# Nanobody design against a Bacillota N-acetylmuramoyl-L-alanine amidase

Target amidase: MADRIQDFIPAGRNNRPGTAIQGPNYVTVHDTANSSKGANALSHAKYLKGSAAAALPVSWHFTVDDTRVVQHLPVSEHGWHAGDGNGPGNRGSIGIEICENADGIRSKAEANAAALIAGLLRQLGLPITAVVQHNRWSGKNCPHTFRSRPDGWESFLQQIKALLGDPVEPEPKPEPEPEKPEEEGEPMTEAERQQFDALVKRVTELEAKHSMAVPAWAKTAVVAAVAAGVIDTPEGGSLDFYRLLTVLYRKGLL

Starting nanobody (VHH): EVQLVESGGGLVQPGGSLRLSCAASGFTFSDYDMGWFRQAPGQEREFVAAIEDDGGGTDYSDSAEGRFTISRDNAKNTVYLQMNSLKPEDTGVYFCARIVLHGNIFEPPVWGQGTQVTVSS

Predicted complex (target, then binder):
Amino acid sequence: MADRIQDFIPAGRNNRPGTAIQGPNYVTVHDTANSSKGANALSHAKYLKGSAAAALPVSWHFTVDDTRVVQHLPVSEHGWHAGDGNGPGNRGSIGIEICENADGIRSKAEANAAALIAGLLRQLGLPITAVVQHNRWSGKNCPHTFRSRPDGWESFLQQIKALLGDPVEPEPKPEPEPEKPEEEGEPMTEAERQQFDALVKRVTELEAKHSMAVPAWAKTAVVAAVAAGVIDTPEGGSLDFYRLLTVLYRKGLL
Amino acid sequence: EVQLVESGGGLVQPGGSLRLSCAASGFTFSDYDMGWFRQAPGQEREFVAAIEDDGGGTDYSDSAEGRFTISRDNAKNTVYLQMNSLKPEDTGVYFCARIVLHGNIFEPPVWGQGTQVTVSS
Repeated sequence: MADRIQDFIPAGRNNRPGTAIQGPNYVTVHDTANSSKGANALSHAKYLKGSAAAALPVSWHFTVDDTRVVQHLPVSEHGWHAGDGNGPGNRGSIGIEICENADGIRSKAEANAAALIAGLLRQLGLPITAVVQHNRWSGKNCPHTFRSRPDGWESFLQQIKALLGDPVEPEPKPEPEPEKPEEEGEPMTEAERQQFDALVKRVTELEAKHSMAVPAWAKTAVVAAVAAGVIDTPEGGSLDFYRLLTVLYRKGLL
Repeated sequence: EVQLVESGGGLVQPGGSLRLSCAASGFTFSDYDMGWFRQAPGQEREFVAAIEDDGGGTDYSDSAEGRFTISRDNAKNTVYLQMNSLKPEDTGVYFCARIVLHGNIFEPPVWGQGTQVTVSS
């Protein structure tokens, strides 16, 4: 679990208007678009509190890197992050910036952001459809990292959905126990040599939906297939269906 | 050798209009957001309006909203501020600025020389 730090922009500046947020009805995701070494969440906090930013209409609620979540504004106040003036992006959404610094691990920053967003959605009573891109408000190509990857945004939303889980069962420990693992995937299953999970094809055969439940040995292949958009109904496949998905996954064809 | 040259200021009666222009040179204009700021004597420079590099997004201060319009012409490397319904409180030196609102935000603003706007009976 990433460290969570509050480091608010001082009140009374141009970049902290102090006006109450409307709703909020959305969570807006941005990339920092700064790949410089050291451009982490703490560095963004220093910038937002500095004199240069104080004169500008620039502020957002959270910056997330591979080790930290830094909060710059109370969630009760609006920021200046969406480029839509008094529109619903600035006035009605929580702004989250995900770091791209060269000395950080982007996949960990994305995982930390997904965890933050899942918590915000629960706290605010918002559905997953409230999670939107900066692009929704101004048309800017942001968050460019997700927008440039095939299915990048959908995969990110699936990460958040996975963390939202059944309300009856609390989510697993935020740091699935292990601490902030230093893996961009997980050293563990190195398994994540799952290049296989990168490619699920629609080679899946369609069968009666309740032919069988997803077998444990096919789960990884099925998750990859769903994430790639190759299948939309993971349950109810046949044994041959799951065996074929698993073969394709192991051969890197998914 | 970034240069920002404002023009179009002047003396105007309350309720009047002015159109400010800022000619930019020495950098790739379409890569940067631009803004207008103003400063009255004895006060700190305050934000008025900002426009994203592609012209898609704009932001305004509460005092400017509804009365001022920022625009840009990337072919002419120029940013504009149309000011309508001017009030004496709008009096000040207006600065054009090259800024970064999103992305590499650690790049500091570059300021123009300023042009005087005086709203007086």

The site is built mostly from target loops. The binder's CDR3 lies against a helix carrying target His44 and Tyr47 and reaches toward target Asn34 and His134. CDR2 meets the target loop around Gly83 and Gly85, while framework and CDR3 side chains cover target Leu56 and Pro57.

Residues are numbered sequentially along each chain, not by an antibody scheme. All structures and outcomes here are computed predictions, and none has been measured experimentally.

## 1. Pro108→Glu

Swapping Pro108→Glu in CDR3 gives a variant that ranks higher than the starting design, and it is carried forward. The proline has no lasting contact with the target, and the glutamate only grazes target Ala52. So light a contact does not explain the gain, which may come from freeing the loop's backbone.

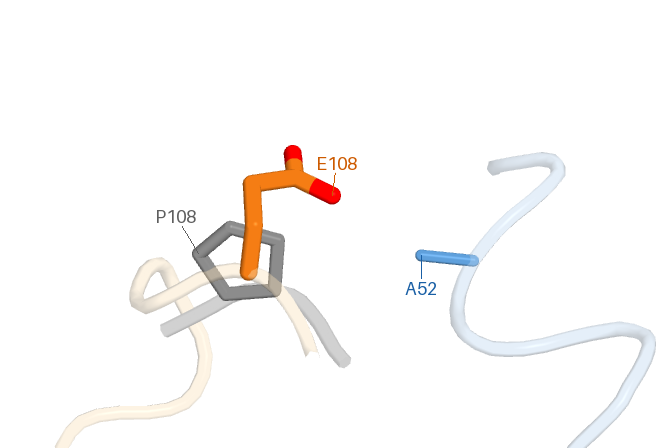
Pro108→Glu near target Ala52, with the old side chain in gray, the new one in orange and the target in blue. Each close-up shows one of several predicted models, with close polar atoms joined by dashes; the text follows the consensus of the predictions, so the two can differ.

## 2. Asn104→His

With Asn104→His in CDR3, the variant ranks higher and becomes the best design so far. In the preceding design, the asparagine simply rests against target Asn34. Histidine both packs there and forms a hydrogen bond, although binder His102 loses its bond to target Glu97. The ring plausibly presents a polar group to the Asn34 amide while offering it a broader surface.

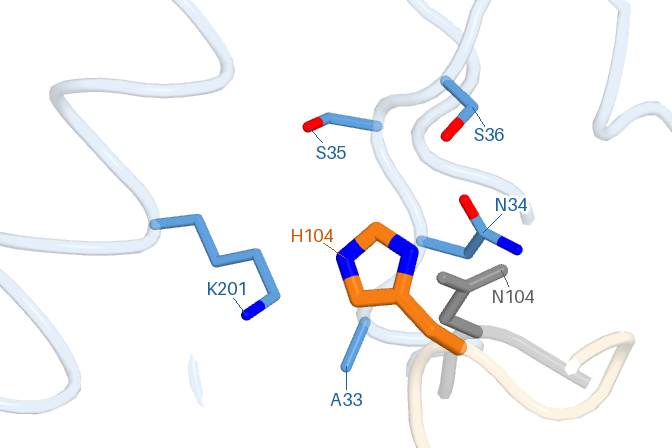
Asn104→His beside target Ala33, Asn34, Ser35 and Ser36.

## 3. Gly103→Trp

The CDR3 swap Gly103→Trp ranks far lower than the best design so far. Glycine makes a backbone-to-backbone hydrogen bond with target Thr32, whereas tryptophan lies against target Ala33 and the whole binder shifts. Binder His104 loses its bond to target Asn34, and binder Ile105 leaves target Tyr47 and Trp60. New framework contacts appear, but the large indole probably cannot fit without unseating CDR3.

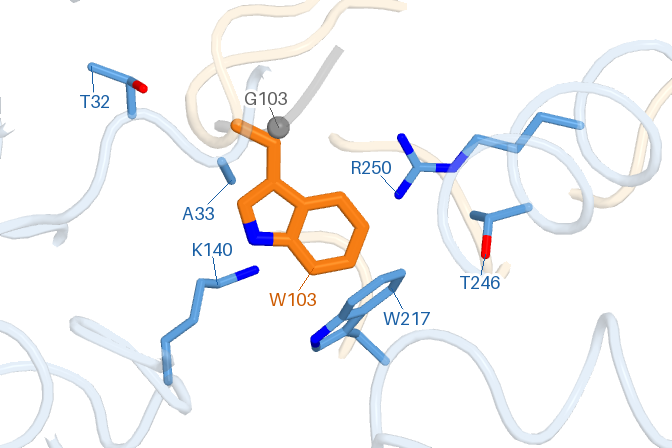
Gly103→Trp near target Thr32, Ala33 and Lys140, with the old binder laid onto the new pose.

## 4. Thr58→His

Thr58→His in CDR2 leaves the ranking about level, so threonine stays. The backbone hydrogen bond to target Gly85 persists and is joined by one to target Gly83, while binder Glu65 comes against target Asn86. Position 58 holds this loop through its main chain, which may be why the side chain makes little difference.

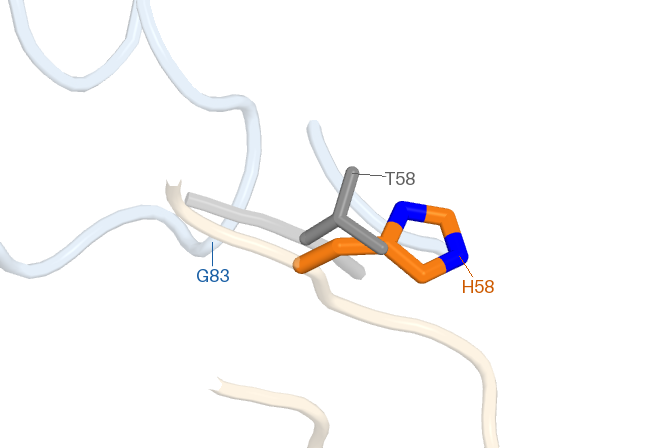
Thr58→His next to target Gly83.

## 5. Leu101→Tyr

The variant carrying Leu101→Tyr in CDR3 ranks lower. Leucine sits on target Pro57, while tyrosine contacts the flanking target Leu56 and Val58 instead. Binder Val100 and His102 gain contacts with target Tyr47 and Trp60, respectively, but packing is lost at target Asn14, Trp80 and Lys140. A compact aliphatic side chain seems to suit this nonpolar patch better than a long aromatic one.

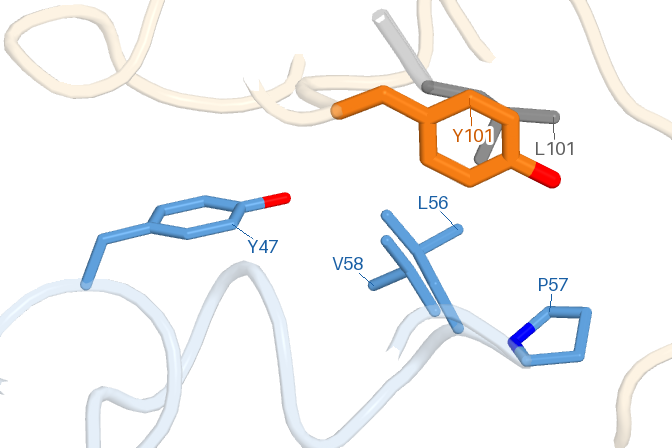
Leu101→Tyr among target Tyr47, Leu56, Pro57 and Val58.

## 6. Asp31→Gly

In the binder's CDR1, Asp31→Gly ranks lower than the best design so far. Neither residue keeps a contact with the target, so the interface offers no explanation. Glycine may leave CDR1 too flexible, though that is conjecture.

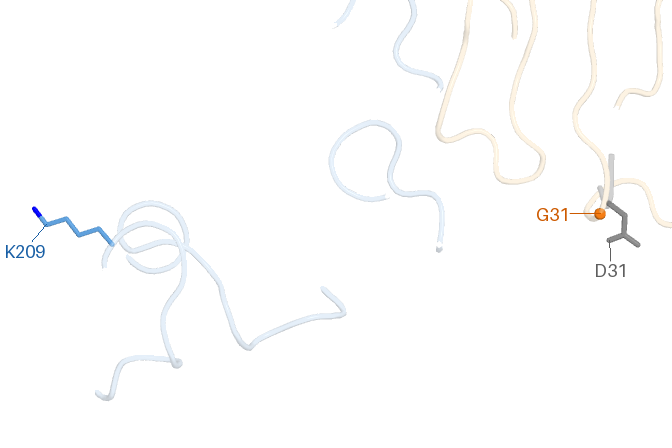
Binder Asp31→Gly, shown with target Lys209.

## 7. Asp31→Tyr

At the same binder position, Asp31→Tyr ranks far lower. Tyrosine, like aspartate, makes no stable target contact. Elsewhere, binder His104 loses its hydrogen bond to target Asn34, and new packing appears at target Ala52, Trp80 and Asn86. These scattered changes suggest an indirect effect but do not account for so large a drop.

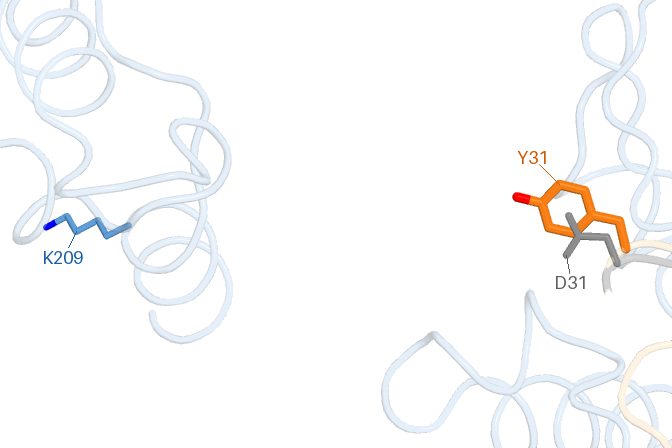
Binder Asp31→Tyr, shown with target Lys209.

## 8. Gly103→Asp

Gly103→Asp in CDR3 ranks about the same as the best design so far, and glycine is retained. Aspartate gives up the backbone bond to target Thr32, rests on target Ala33 and forms a salt bridge with target Lys140. Binder His104 comes away from target Asn34, and binder Ile105 from target Tyr47. The charge pair, with new contacts at target Asn14, Val58 and His81, may offset those losses.

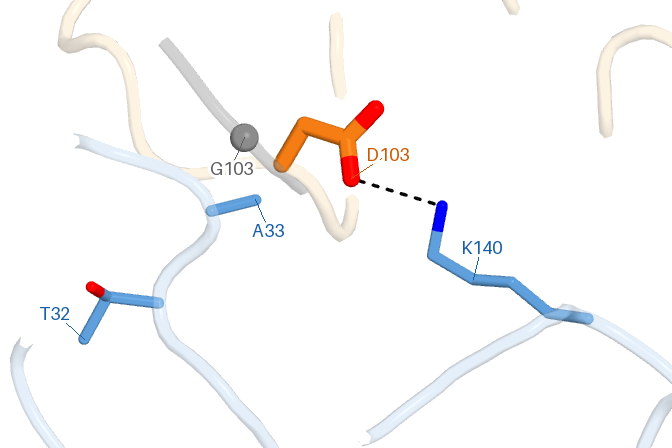
Gly103→Asp with target Thr32, Ala33 and Lys140.

## 9. His102→Glu

Swapping His102→Glu in CDR3 sends the variant far lower in the ranking. Histidine hydrogen-bonds to the backbone of target Asp31 and lies against target Lys140. Glutamate forms a salt bridge with that lysine but also brings its negative charge close to target Glu97, and binder His104 loses contact with target Asn34. Repulsion between the carboxylates probably contributes to a cost that the salt bridge cannot repay.

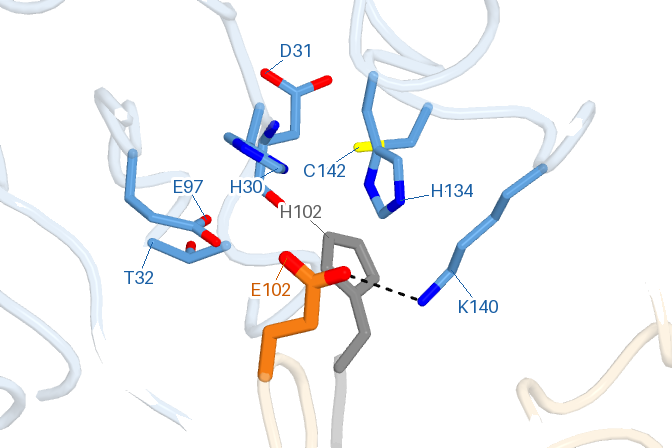
His102→Glu amid target His30, Asp31, Glu97, His134 and Lys140.

## 10. His104→Asp

With His104→Asp in CDR3, the design ranks lower. Histidine packs against target Asn34 and hydrogen-bonds to it, whereas aspartate only brushes it. Both asparagine and aspartate have now ranked below histidine here, which suggests that the ring's reach and surface suit this target loop better than a short polar side chain.

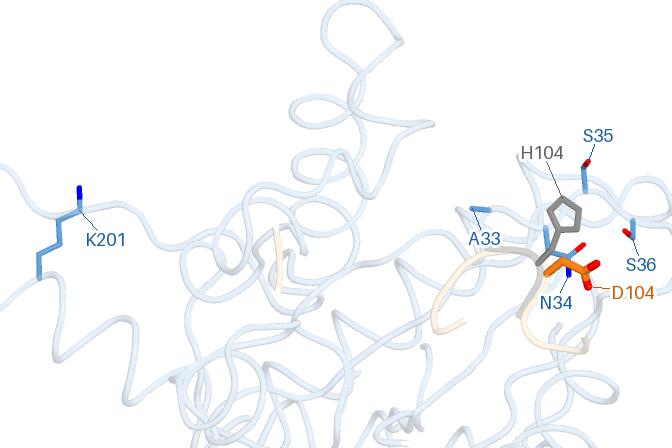
His104→Asp beside the target loop from Ala33 to Ser36.

## 11. Phe106→Asn

The CDR3 variant Phe106→Asn ranks lower than the best design so far. The phenyl ring spreads over target Ala39, Ser43, His44 and Tyr47, while asparagine finds no lasting partner. Binder His104 also leaves target Asn34, and binder His102 trades target Lys140 for a bond to target Glu97. This helix face appears to favor a broad nonpolar surface, which a small amide cannot supply.

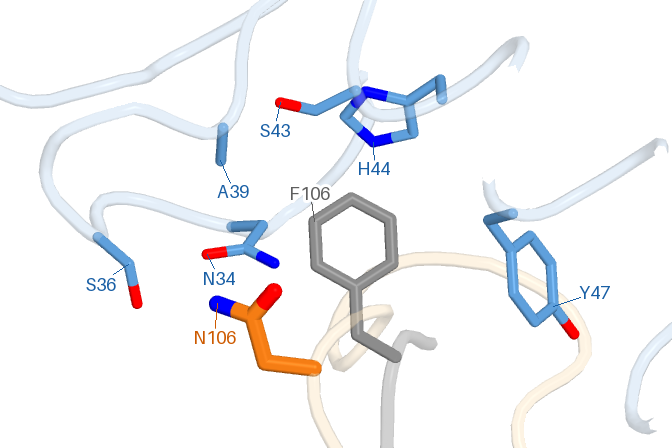
Phe106→Asn facing target Ala39, Ser43, His44 and Tyr47.

## 12. Asp31→Lys

Reversing a charge in the binder's CDR1 with Asp31→Lys ranks lower. The position still has no persistent target contact, yet hydrogen bonds vanish between binder Gly103 and target Thr32 and between binder His104 and target Asn34. Since tiny, aromatic and positive replacements all rank below aspartate, it may help organize the binder's own loops, although the contacts do not show how.

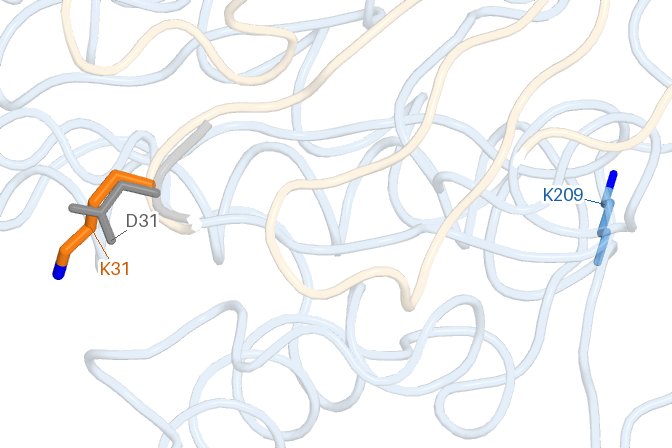
Binder Asp31→Lys, shown with target Lys209.

## 13. Gly103→Arg

The ranking is essentially unchanged by Gly103→Arg in CDR3, so glycine stays. Arginine lies on target Ala33 and lacks glycine's bond to target Thr32. Binder His104 makes backbone bonds to target Thr32 and Asn34 in place of its side-chain contacts, while binder Ile105 leaves target Tyr47. Either charge is thus tolerated at position 103, suggesting that tryptophan's difficulty is rigid bulk.

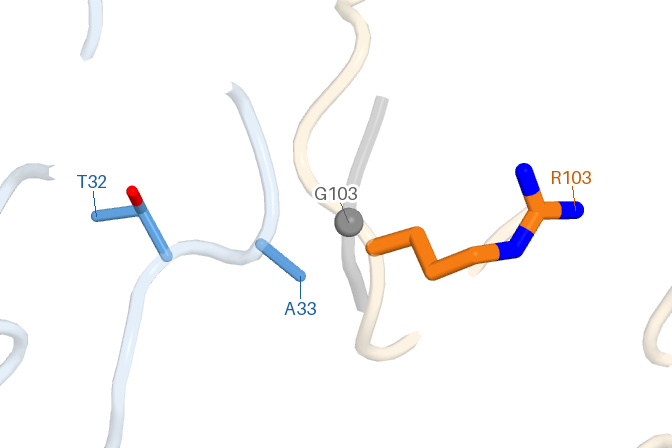
Gly103→Arg near target Thr32 and Ala33, with the old binder laid onto the new pose.

## 14. Glu52→Trp

In CDR2, Glu52→Trp ranks higher and is carried forward. Glutamate only skims target Gly83, His134, Ser138 and Lys140. Tryptophan packs against target Gly83, His134 and Lys140, and binder Asp54 also settles against that lysine. The indole likely fills a loosely occupied space, where a glycine backbone, a histidine ring and a lysine's hydrocarbon stem all suit a flat aromatic partner.

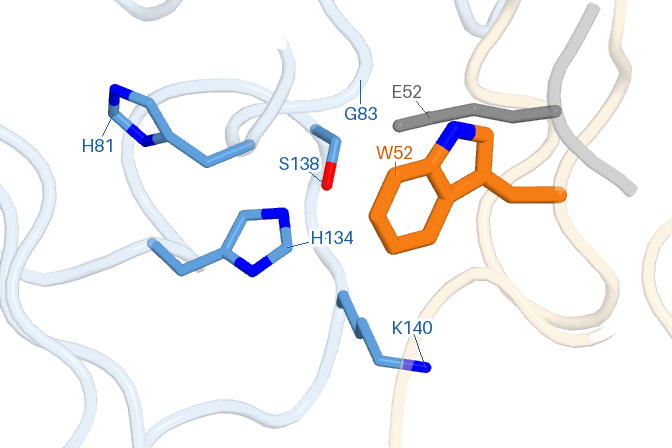
Glu52→Trp among target His81, Gly83, His134, Ser138 and Lys140.

## 15. Gly56→His

The CDR2 swap Gly56→His ranks lower than the best design so far. Glycine has a glancing contact with target Arg250, and histidine has similarly faint ones with target Gly83 and Ser138. Binder Asp54 no longer rests on target Lys140. The added side chain may disturb this glycine-rich turn while gaining little packing in return.

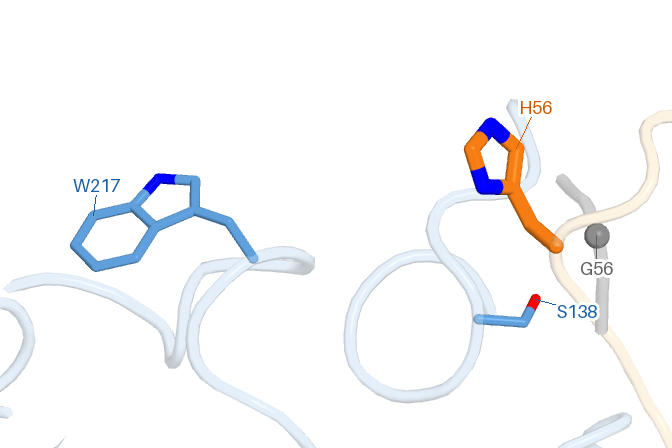
Gly56→His with target Ser138 and Trp217.

## The resulting design

The best design overall combines Pro108→Glu, Asn104→His and Glu52→Trp. It ranks far higher than the starting nanobody, and its interface is predicted with confidence.

Final nanobody: EVQLVESGGGLVQPGGSLRLSCAASGFTFSDYDMGWFRQAPGQEREFVAAIWDDGGGTDYSDSAEGRFTISRDNAKNTVYLQMNSLKPEDTGVYFCARIVLHGHIFEEPVWGQGTQVTVSS

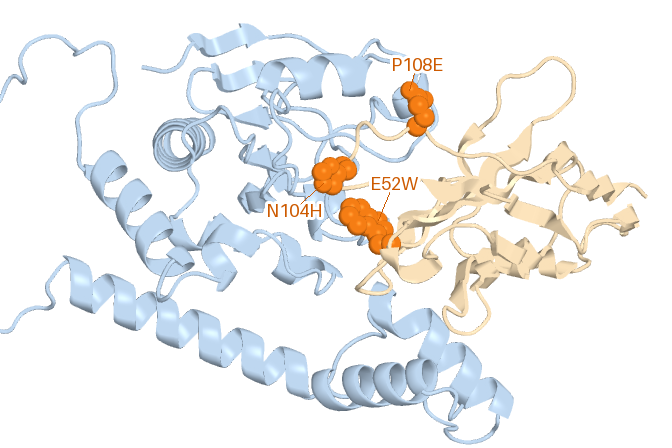
The final complex, with the target in pale blue, the binder in pale orange and side chains that differ from the start as orange spheres.

## What this target wants from a binder

In CDR3, the predictions favor an aliphatic Leu101 on target Pro57 and an aromatic Phe106 on the helix bearing target His44 and Tyr47. Between them, they favor histidine at binder position 102, near target Asp31 and Glu97, and at binder position 104, against target Asn34. Glutamate is preferred to proline at binder position 108, for reasons the contacts leave open.

In CDR2, a large aromatic at position 52 is favored against target Gly83, His134 and Lys140. Binder position 58 works through its backbone and accepts threonine or histidine. The modelled interface also rests on nonpolar binder Phe37, Phe47, Ile99, Ile105 and Pro109, and on binder Asp53, Asp59 and Asp62, which pair with target Lys140, Asn90 and Arg91, respectively. No variant tests these supporting residues.

The predictions disfavor glutamate at binder position 102, tryptophan at 103, tyrosine at 101, aspartate at 104, a small polar residue at 106 and histidine at 56. They also favor keeping binder Asp31, even though it makes no stable contact with the target.